Interviewer: The target is a putative bacterial oxidoreductase: MEKMDSNTILITGGANGIGLVLAERFITAGNKVIICGRREDKLAEAKKKIPELHTYKFDVSKEEDRIALYEQVTHEHPDVNVLLNNAGVQRYLQLDEKEPWKNTESEIATNLDAPIHLAMLFTQHFLGREYAAIMNVTSGLSHVPLVVVPVYNATKAGLHSFTLSLRKQLEKHNIEVIEISPPHTNTDLGAPGANTAGVPVEEFADAVMKGLMEGQQEVTYGWSQLTAQASRAERDEIFKQLNADY

The starting nanobody is: QVQLQESGGGLVQTGGSLRLSCKASGRSFNTLAMAWSRQAPGKQREFVASIEFLPGSTYYSGSVKGRFTVSRDNAKETVYLQMNDLKPEDSAVYYCAAAHLAELDEDGNYREYWGRGTQVTVSS

Folding the sequences together gives this model.
């Protein structure tokens, strides 16, 4: 990331989890941070913990909310120059069982429609700026799927592919496009010791900040680094191991 | 449903060692992220160590780093905590935790399953 401070950064899904920890790290680095989320109680908790946050209640799974978010943020914070598409949901799905399509539609809307649409909207605001960036949060499951979350895998694989095209198309406009691919993380944001399985979110957040400072276009860690760097043959073996009990 | 059963706790002198075990059952062990936490009387539960399924990376709290080692044996569906150079402040109930990587709660955290705990007491 060519400019690590003095940015105004919008983070979707920034009220908890990875989004909130990154919000804190960016503020500490000298940036103004705007977060959005669909739950007012989580936004209020985040604001209490980090009073510097600017918060908005929007559901990025809804097209009208994405448009309203764009219009309100660019009006109230015309200096916004970084978009971090972090909002996401992950749903267990057995494909041979009946499931309401609306649940799948909502997962696609949150994980894929939203980052694509927001990238298209905010690109217009970023054109001609001295510096701008778009960051997309993907997953190691973009490369090697866990079969019990098939729509999540598809959305993150689609977003990875979209990010490559976005990066190439926007490089002529001096808009930096960065992929952030987390491993399986858990956060301990509510109560100390409450959510401890997986990679500590602070370890991943530190790796993200280091990778951004080093100018990495794709930041990976642990599982996501393993899968992103794996050969086709190695991914086939990892797929077998990951899904061995299915 | 994941069920977790800890064992290996007990009384040990300062400077001694214990090995805790946690047997997992129910869901595939290969899709679980595993952790150890501990809680002393009158204190908040705190993170001790965790281990990824793949690539098997391990993470430790600062208070135990260099003294404790977490490991897993997928064939036995078991995670271990080797505790060396034990100190009185390590006295606590130790809990095994597991997160199934396909399950998220409404706050976006992985759903965690907890064992009943095993007591570790380090005498002066």
């Amino acid at each position: 990331m060519e400019k690590m401070d003095s940015n105004t950064i919008l983070i979707t899904g920034g009220a908890n989890g990875i989004g909130l920890v990154l919000a804190e790290r960016f503020i500490t680095a000298g940036n103004k941070v705007i977060i959005c989320g669909r739950r007012e109680d989580k936004l209020a908790e985040a604001k209490k913990k980090i009073p510097e946050l600017h918060t908005y209640k929007f559901d990025v799974s809804k097209e009208e909310d994405r448009i309203a978010l764009y219009e309100q943020v660019t009006h109230e914070h015309p200096d916004v120059n970084v978009l971090l598409n972090n909002a996401g949901v992950q749903r267990y799905l057995q494909l041979d069982e009946k499931e309401p399509w609306k649940n799948t539609e909502s997962e696609i809307a949150t994980n894929l429609d939203a980052p694509i649409h927001l990238a298209m909207l905010f690109t217009q605001h970023f054109l001609g700026r001295e510096y701008a960036a778009i960051m997309n949060v993907t997953s190691g499951l973009s490369h090697v799927p866990l079969v019990v979350v098939p729509v999540y895998n598809a959305t993150k694989a689609g977003l990875h592919s979209f990010t490559l095209s976005l990066r190439k198309q926007l490089e002529k406009h001096n808009i930096e496009v960065i992929e952030i691919s987390p491993p399986h993380t858990n956060t301990d944001l509510g109560a100390p010791g409450a959510n401890t399985a997986g990679v500590p979110v602070e370890e991943f957040a530190d790796a993200v900040m280091k990778g951004l400072m080093e100018g990495q276009q794709e930041v990976t860690y642990g599982w996501s680094q393993l899968t992103a760097q794996a050969s086709r043959a190695e991914r086939d073996e990892i797929f077998k191991q990951l899904n061995a009990d299915y | 449903q994941v069920q977790l059963q800890e064992s290996g706790g007990g009384l040990v002198q300062t400077g001694g060692s214990l090995r805790l075990s946690c047997k997992a059952s129910g869901r595939s062990f290969n899709t679980l992220a595993m952790a150890w936490s501990r809680q002393a009387p009158g204190k908040q539960r705190e993170f001790v160590a965790s281990i990824e399924f793949l690539p098997g990376s391990t993470y430790y709290s600062g208070s135990v780093k260099g003294r404790f080692t977490v490991s897993r044996d997928n064939a036995k569906e078991t995670v271990y905590l080797q505790m060396n150079d034990l100190k009185p402040e390590d006295s606590a109930v130790y809990y095994c935790a597991a997160a199934h990587l396909a399950e998220l709660d409404e706050d976006g955290n992985y759903r965690e399953y907890w064992g009943r705990g095993t007591q570790v007491t380090v005498s002066s």

Designer: All structures and binding outcomes here are a model's predictions, and none comes from an experiment.

Interviewer: Numbering each chain sequentially, what does L101Y in the binder's CDR3 do?

Designer: It is predicted to be harmful. L101 rests against the target's H184, and its backbone hydrogen-bonds to target Q90. Tyrosine keeps the first contact but loses the bond, perhaps because the larger ring displaces the backbone. The starting design remains our reference, the best so far.

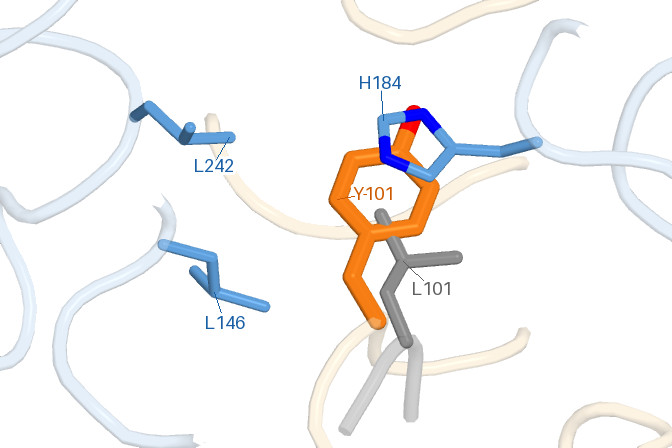
L101Y is shown near target L146, H184 and L242, with the old side chain gray, the new one orange and target residues blue. The close-ups each come from a single predicted structure, whose polar contacts are dashed; the text goes by what most predictions agree on, which may be fewer bonds.

Interviewer: What about Y59H in CDR2 together with D107Y in CDR3?

Designer: That variant scores about level with the reference and is not kept. Histidine retains tyrosine's contacts with target V199, P200 and E203, loses Y221 and adds a hydrogen bond to E203. Binder position 107 gives up its salt bridge to target R39 and finds no steady partner, while binder F53 gains contact with target W223. Gains and losses may cancel.

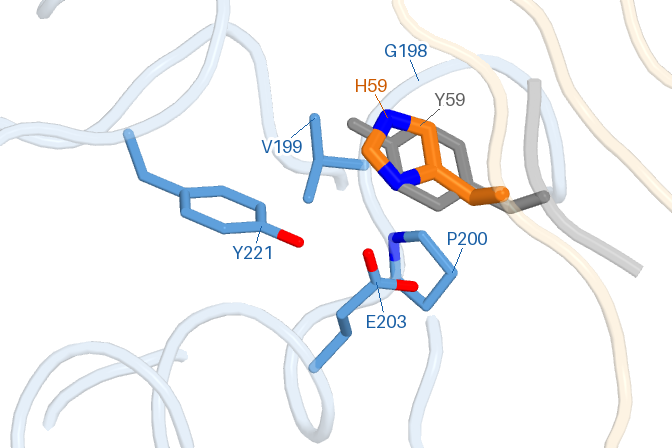
Y59H is shown with target V199, P200, E203 and Y221.

Interviewer: And Y59M?

Designer: Predicted binding is far weaker. The tyrosine lies across target V199, P200, E203 and Y221, whereas with methionine the binder cannot be placed reliably. This patch may prefer a flat ring to a flexible chain.

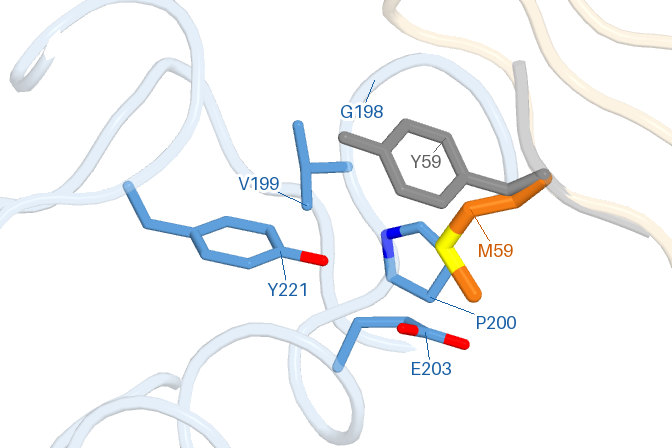
Y59M is overlaid on the earlier design's pose beside target V199, P200, E203 and Y221.

Interviewer: How does A102G in CDR3 fare?

Designer: It is predicted to be harmless but brings no gain, so alanine stays. Its methyl group sits against target V148, while glycine only grazes Y92, L146 and V148. That small hydrophobic contact seems to contribute little.

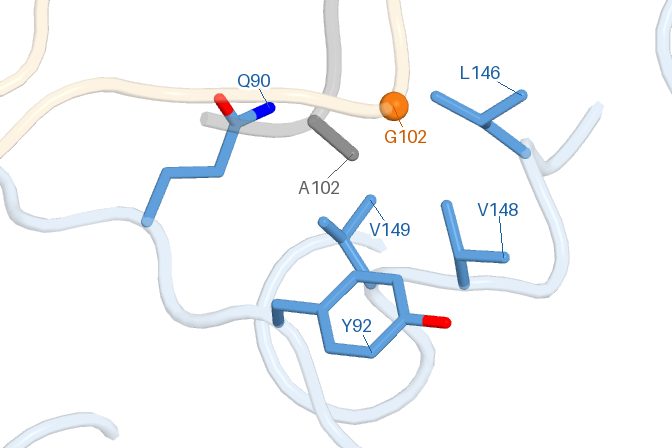
A102G appears with target Y92, L146 and V148.

Interviewer: What happens with E52V in CDR2?

Designer: It scores far below the reference. Glutamate lies against target V199, and with valine no dependable complex emerges. A hydrophobic neighbor might seem to invite valine, but glutamate's reach or its polar tip may matter more.

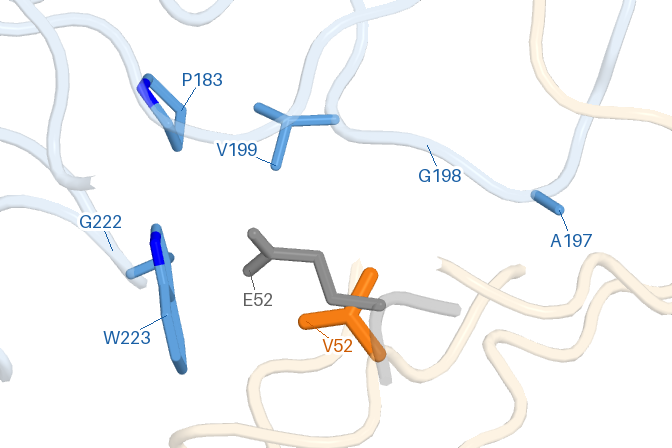
E52V is drawn among target P183, V199, G222 and W223.

Interviewer: And E52Y?

Designer: That is computed to be strongly unfavorable too. Tyrosine offers length and a hydroxyl, yet the binder's placement becomes uncertain. The site beside target V199 may need a carboxylate, or may lack room for a ring.

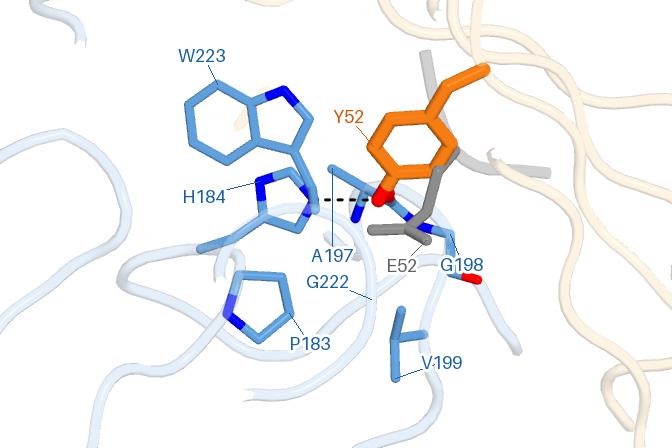
E52Y is drawn among target H184, V199, G222 and W223.

Interviewer: What does N109K do in CDR3?

Designer: Predicted binding is essentially unchanged, and the reference stands. Asparagine touches target N195, while lysine instead forms a salt bridge with target D188. Charged groups must shed water to pair up, which could explain why the exchange gains nothing.

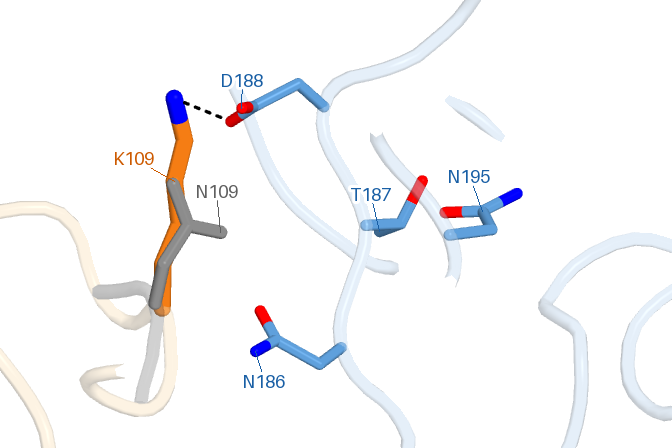
N109K is shown beside target T187, D188 and N195.

Interviewer: Suppose A102F and Y110G come together in CDR3?

Designer: The pair is predicted to be very harmful. In the reference, binder A102 meets target V148, and binder Y110 both leans on and hydrogen-bonds to target H184. The variant has no trustworthy arrangement on the target. Crowding from the new ring, loss of the old one, or both could be responsible.

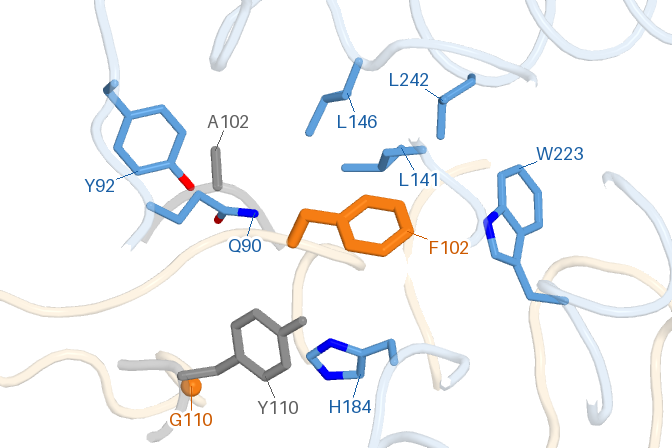
A102F and Y110G appear with target Q90, Y92, L146 and H184.

Interviewer: What about M34D in CDR1?

Designer: It scores about the same and is not carried forward. Either residue only brushes target A197, which may explain the tolerance. Elsewhere, binder N30, L32 and R45 pick up contacts with target D245, H184 and G193 respectively, and binder L101 loses H184, with no net benefit.

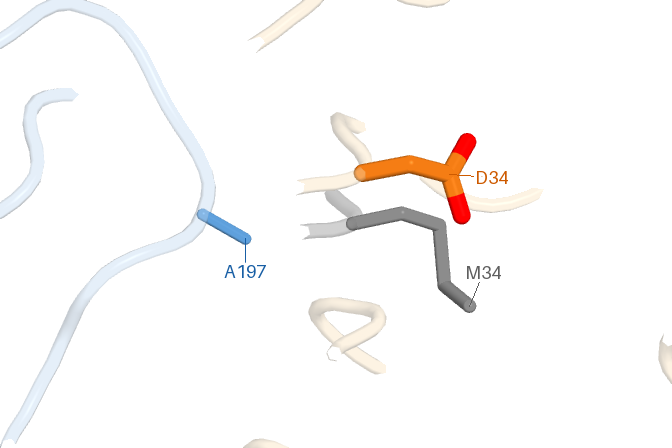
M34D is shown beside target A197.

Interviewer: And Y110G by itself?

Designer: Predicted binding is weaker. The ring contact and hydrogen bond with target H184 disappear, and a new backbone bond to target N195 apparently does not compensate. The loss is smaller than with A102F alongside, suggesting that phenylalanine adds to the damage in that pair.

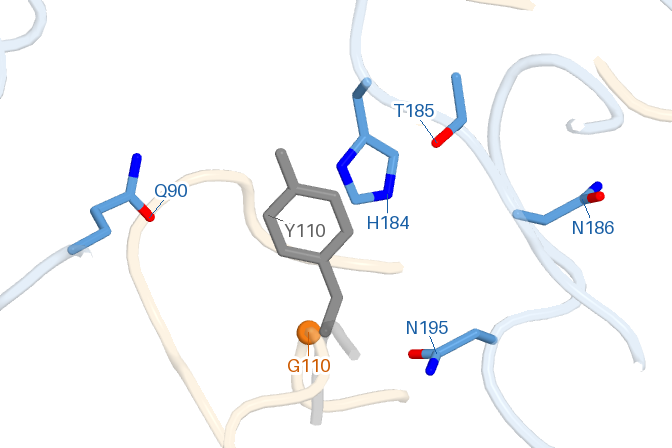
Y110G is drawn with target Q90, H184 and N195.

Interviewer: How does S50T in CDR2 fare?

Designer: It is predicted to be helpful, and this variant becomes the reference. Serine and threonine both hydrogen-bond to the backbone of target G198, so the contacts do not explain the gain. Threonine's extra methyl may fill a little space or steady the hydroxyl.

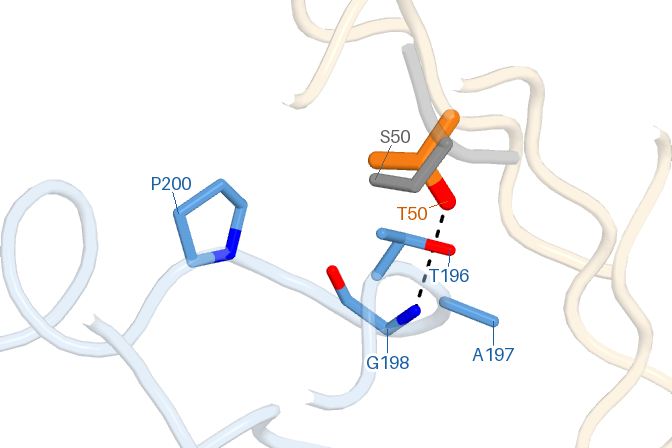
S50T appears with target T196, A197, G198 and P200.

Interviewer: With T50 in place, what do A35L in CDR1 and L101W in CDR3 do?

Designer: Together they score far below the reference. Binder A35 nestles against target T196 and A197, while binder L101 meets target L146 and H184 and bonds to Q90. With both enlarged, the model finds no convincing fit. Crowding is plausible, though neither change can be singled out.

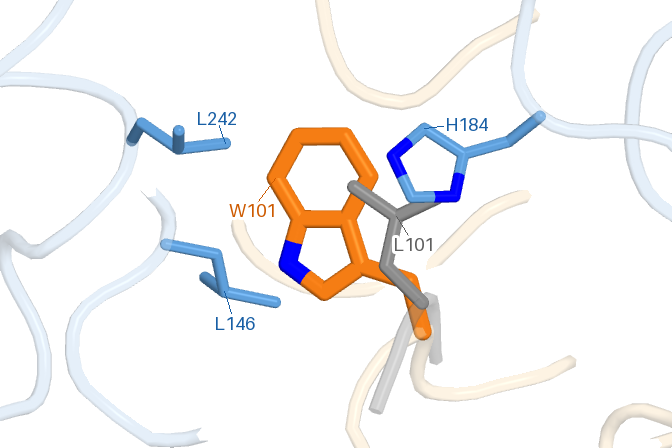
L101W is shown with target L146, H184 and L242.

Interviewer: And T31R in CDR1 with L101K?

Designer: That combination is computed to be highly unfavorable, and where the binder sits becomes unclear. Binder T31 only skims target L146 and L242. Lysine would bring a charge to where leucine meets target L146 and H184, which could be costly, but the arginine may also contribute.

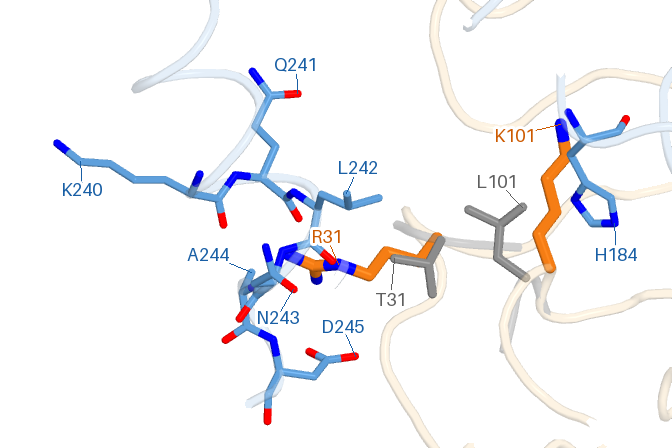
L101K and T31R are overlaid on the earlier design's pose near target H184, Q241, L242 and D245.

Interviewer: Back in CDR2, what about E52L?

Designer: Predicted binding is much weaker, with no reliable placement. In the current reference, glutamate touches target V199 and also hydrogen-bonds to the backbone of target W223. Leucine's side chain cannot make that bond. Since valine and tyrosine fare as badly, the carboxylate and its positioning probably matter.

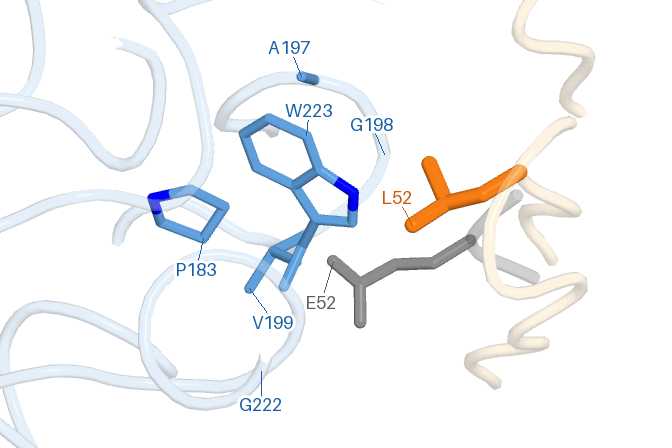
E52L is drawn among target P183, V199, G222 and W223.

Interviewer: What does L104I do in CDR3?

Designer: It scores above the reference and is carried forward with S50T. Both side chains rest against target Q90, so the contacts offer no clear reason. Isoleucine branches closer to the backbone, which might restrain the loop or improve the fit.

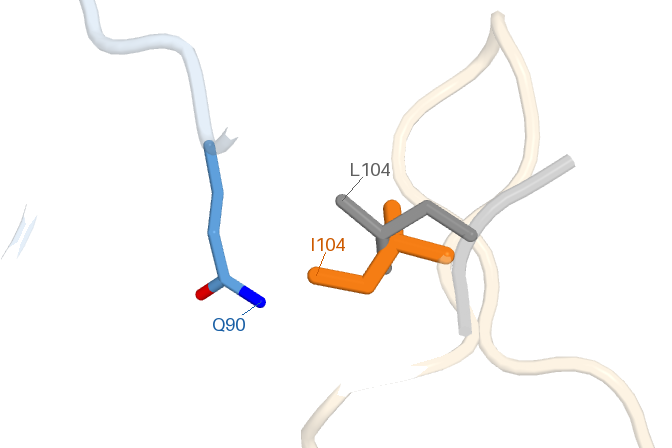
L104I is shown beside target Q90.

Interviewer: And A33I in CDR1 with F53P in CDR2?

Designer: The pair is computed to be favorable, and both are kept. Isoleucine preserves alanine's contact with target A197 and also reaches H184. Proline gives up phenylalanine's contacts with target W223 and L242 and meets H184 too. Binder N30 gains a hydrogen bond to the backbone of target Q241, and binder T31 and F47 gain contacts with target L242 and P200 respectively. Binder R27 and T31 lose their links to target D245, including R27's salt bridge. Closer packing around H184 may explain the gain, but neither change can take the credit alone.

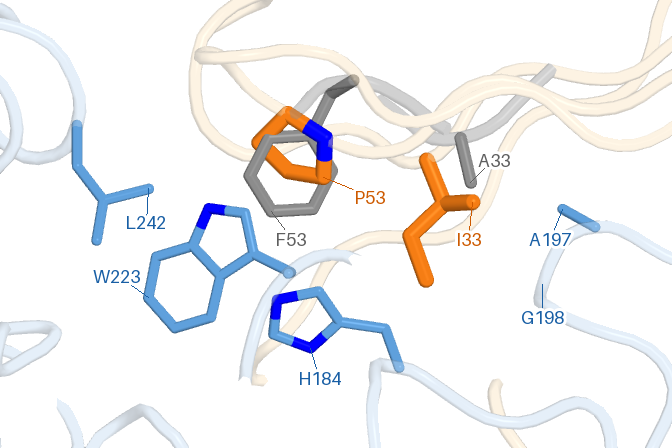
F53P and A33I appear with target H184, A197, W223 and L242.

Interviewer: Which design comes out best overall?

Designer: The one carrying A33I, S50T, F53P and L104I. Its predicted binding is far stronger than the start's, and its interface is modelled with confidence. Its sequence is: QVQLQESGGGLVQTGGSLRLSCKASGRSFNTLIMAWSRQAPGKQREFVATIEPLPGSTYYSGSVKGRFTVSRDNAKETVYLQMNDLKPEDSAVYYCAAAHLAEIDEDGNYREYWGRGTQVTVSS

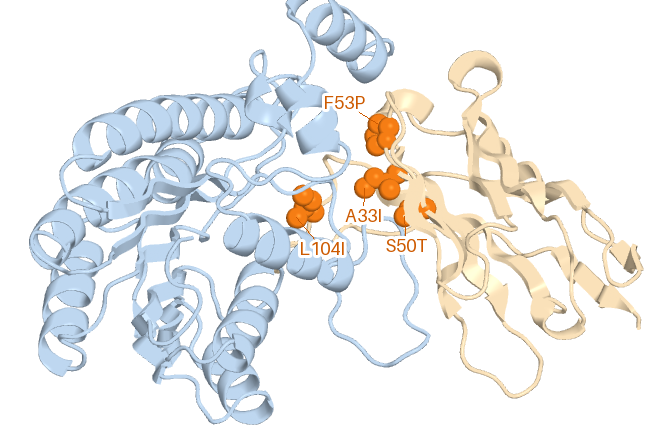
The whole final complex shows the target in pale blue and the binder in pale orange, with side chains that differ from the start as orange spheres.

Interviewer: So what does this target want from a binder?

Designer: The predictions favor close packing around target H184, supplied by binder I33, P53, L101 and Y110, together with hydrogen bonds to the target's backbone. Binder E52 makes those bonds at H184 and W223, T50 at G198, and E112 at A197, although E112 is never varied.

On the binder, they favor glutamate at 52, threonine over serine at 50, isoleucine over leucine at 104, leucine at 101 and tyrosine at 110. A ring seems to suit position 59, against target V199 and P200. Isoleucine at 33 and proline at 53 are supported only as a pair.

Salt bridges look less decisive: adding one at binder 109 gains nothing, and losing one at 107 is tolerated alongside Y59H. The predictions argue against hydrophobic or aromatic replacements for E52, methionine at 59, tyrosine at 101 and glycine at 110. Larger residues at 31, 35 and 102, and tryptophan or lysine at 101, also deserve caution, though that evidence comes only from paired changes.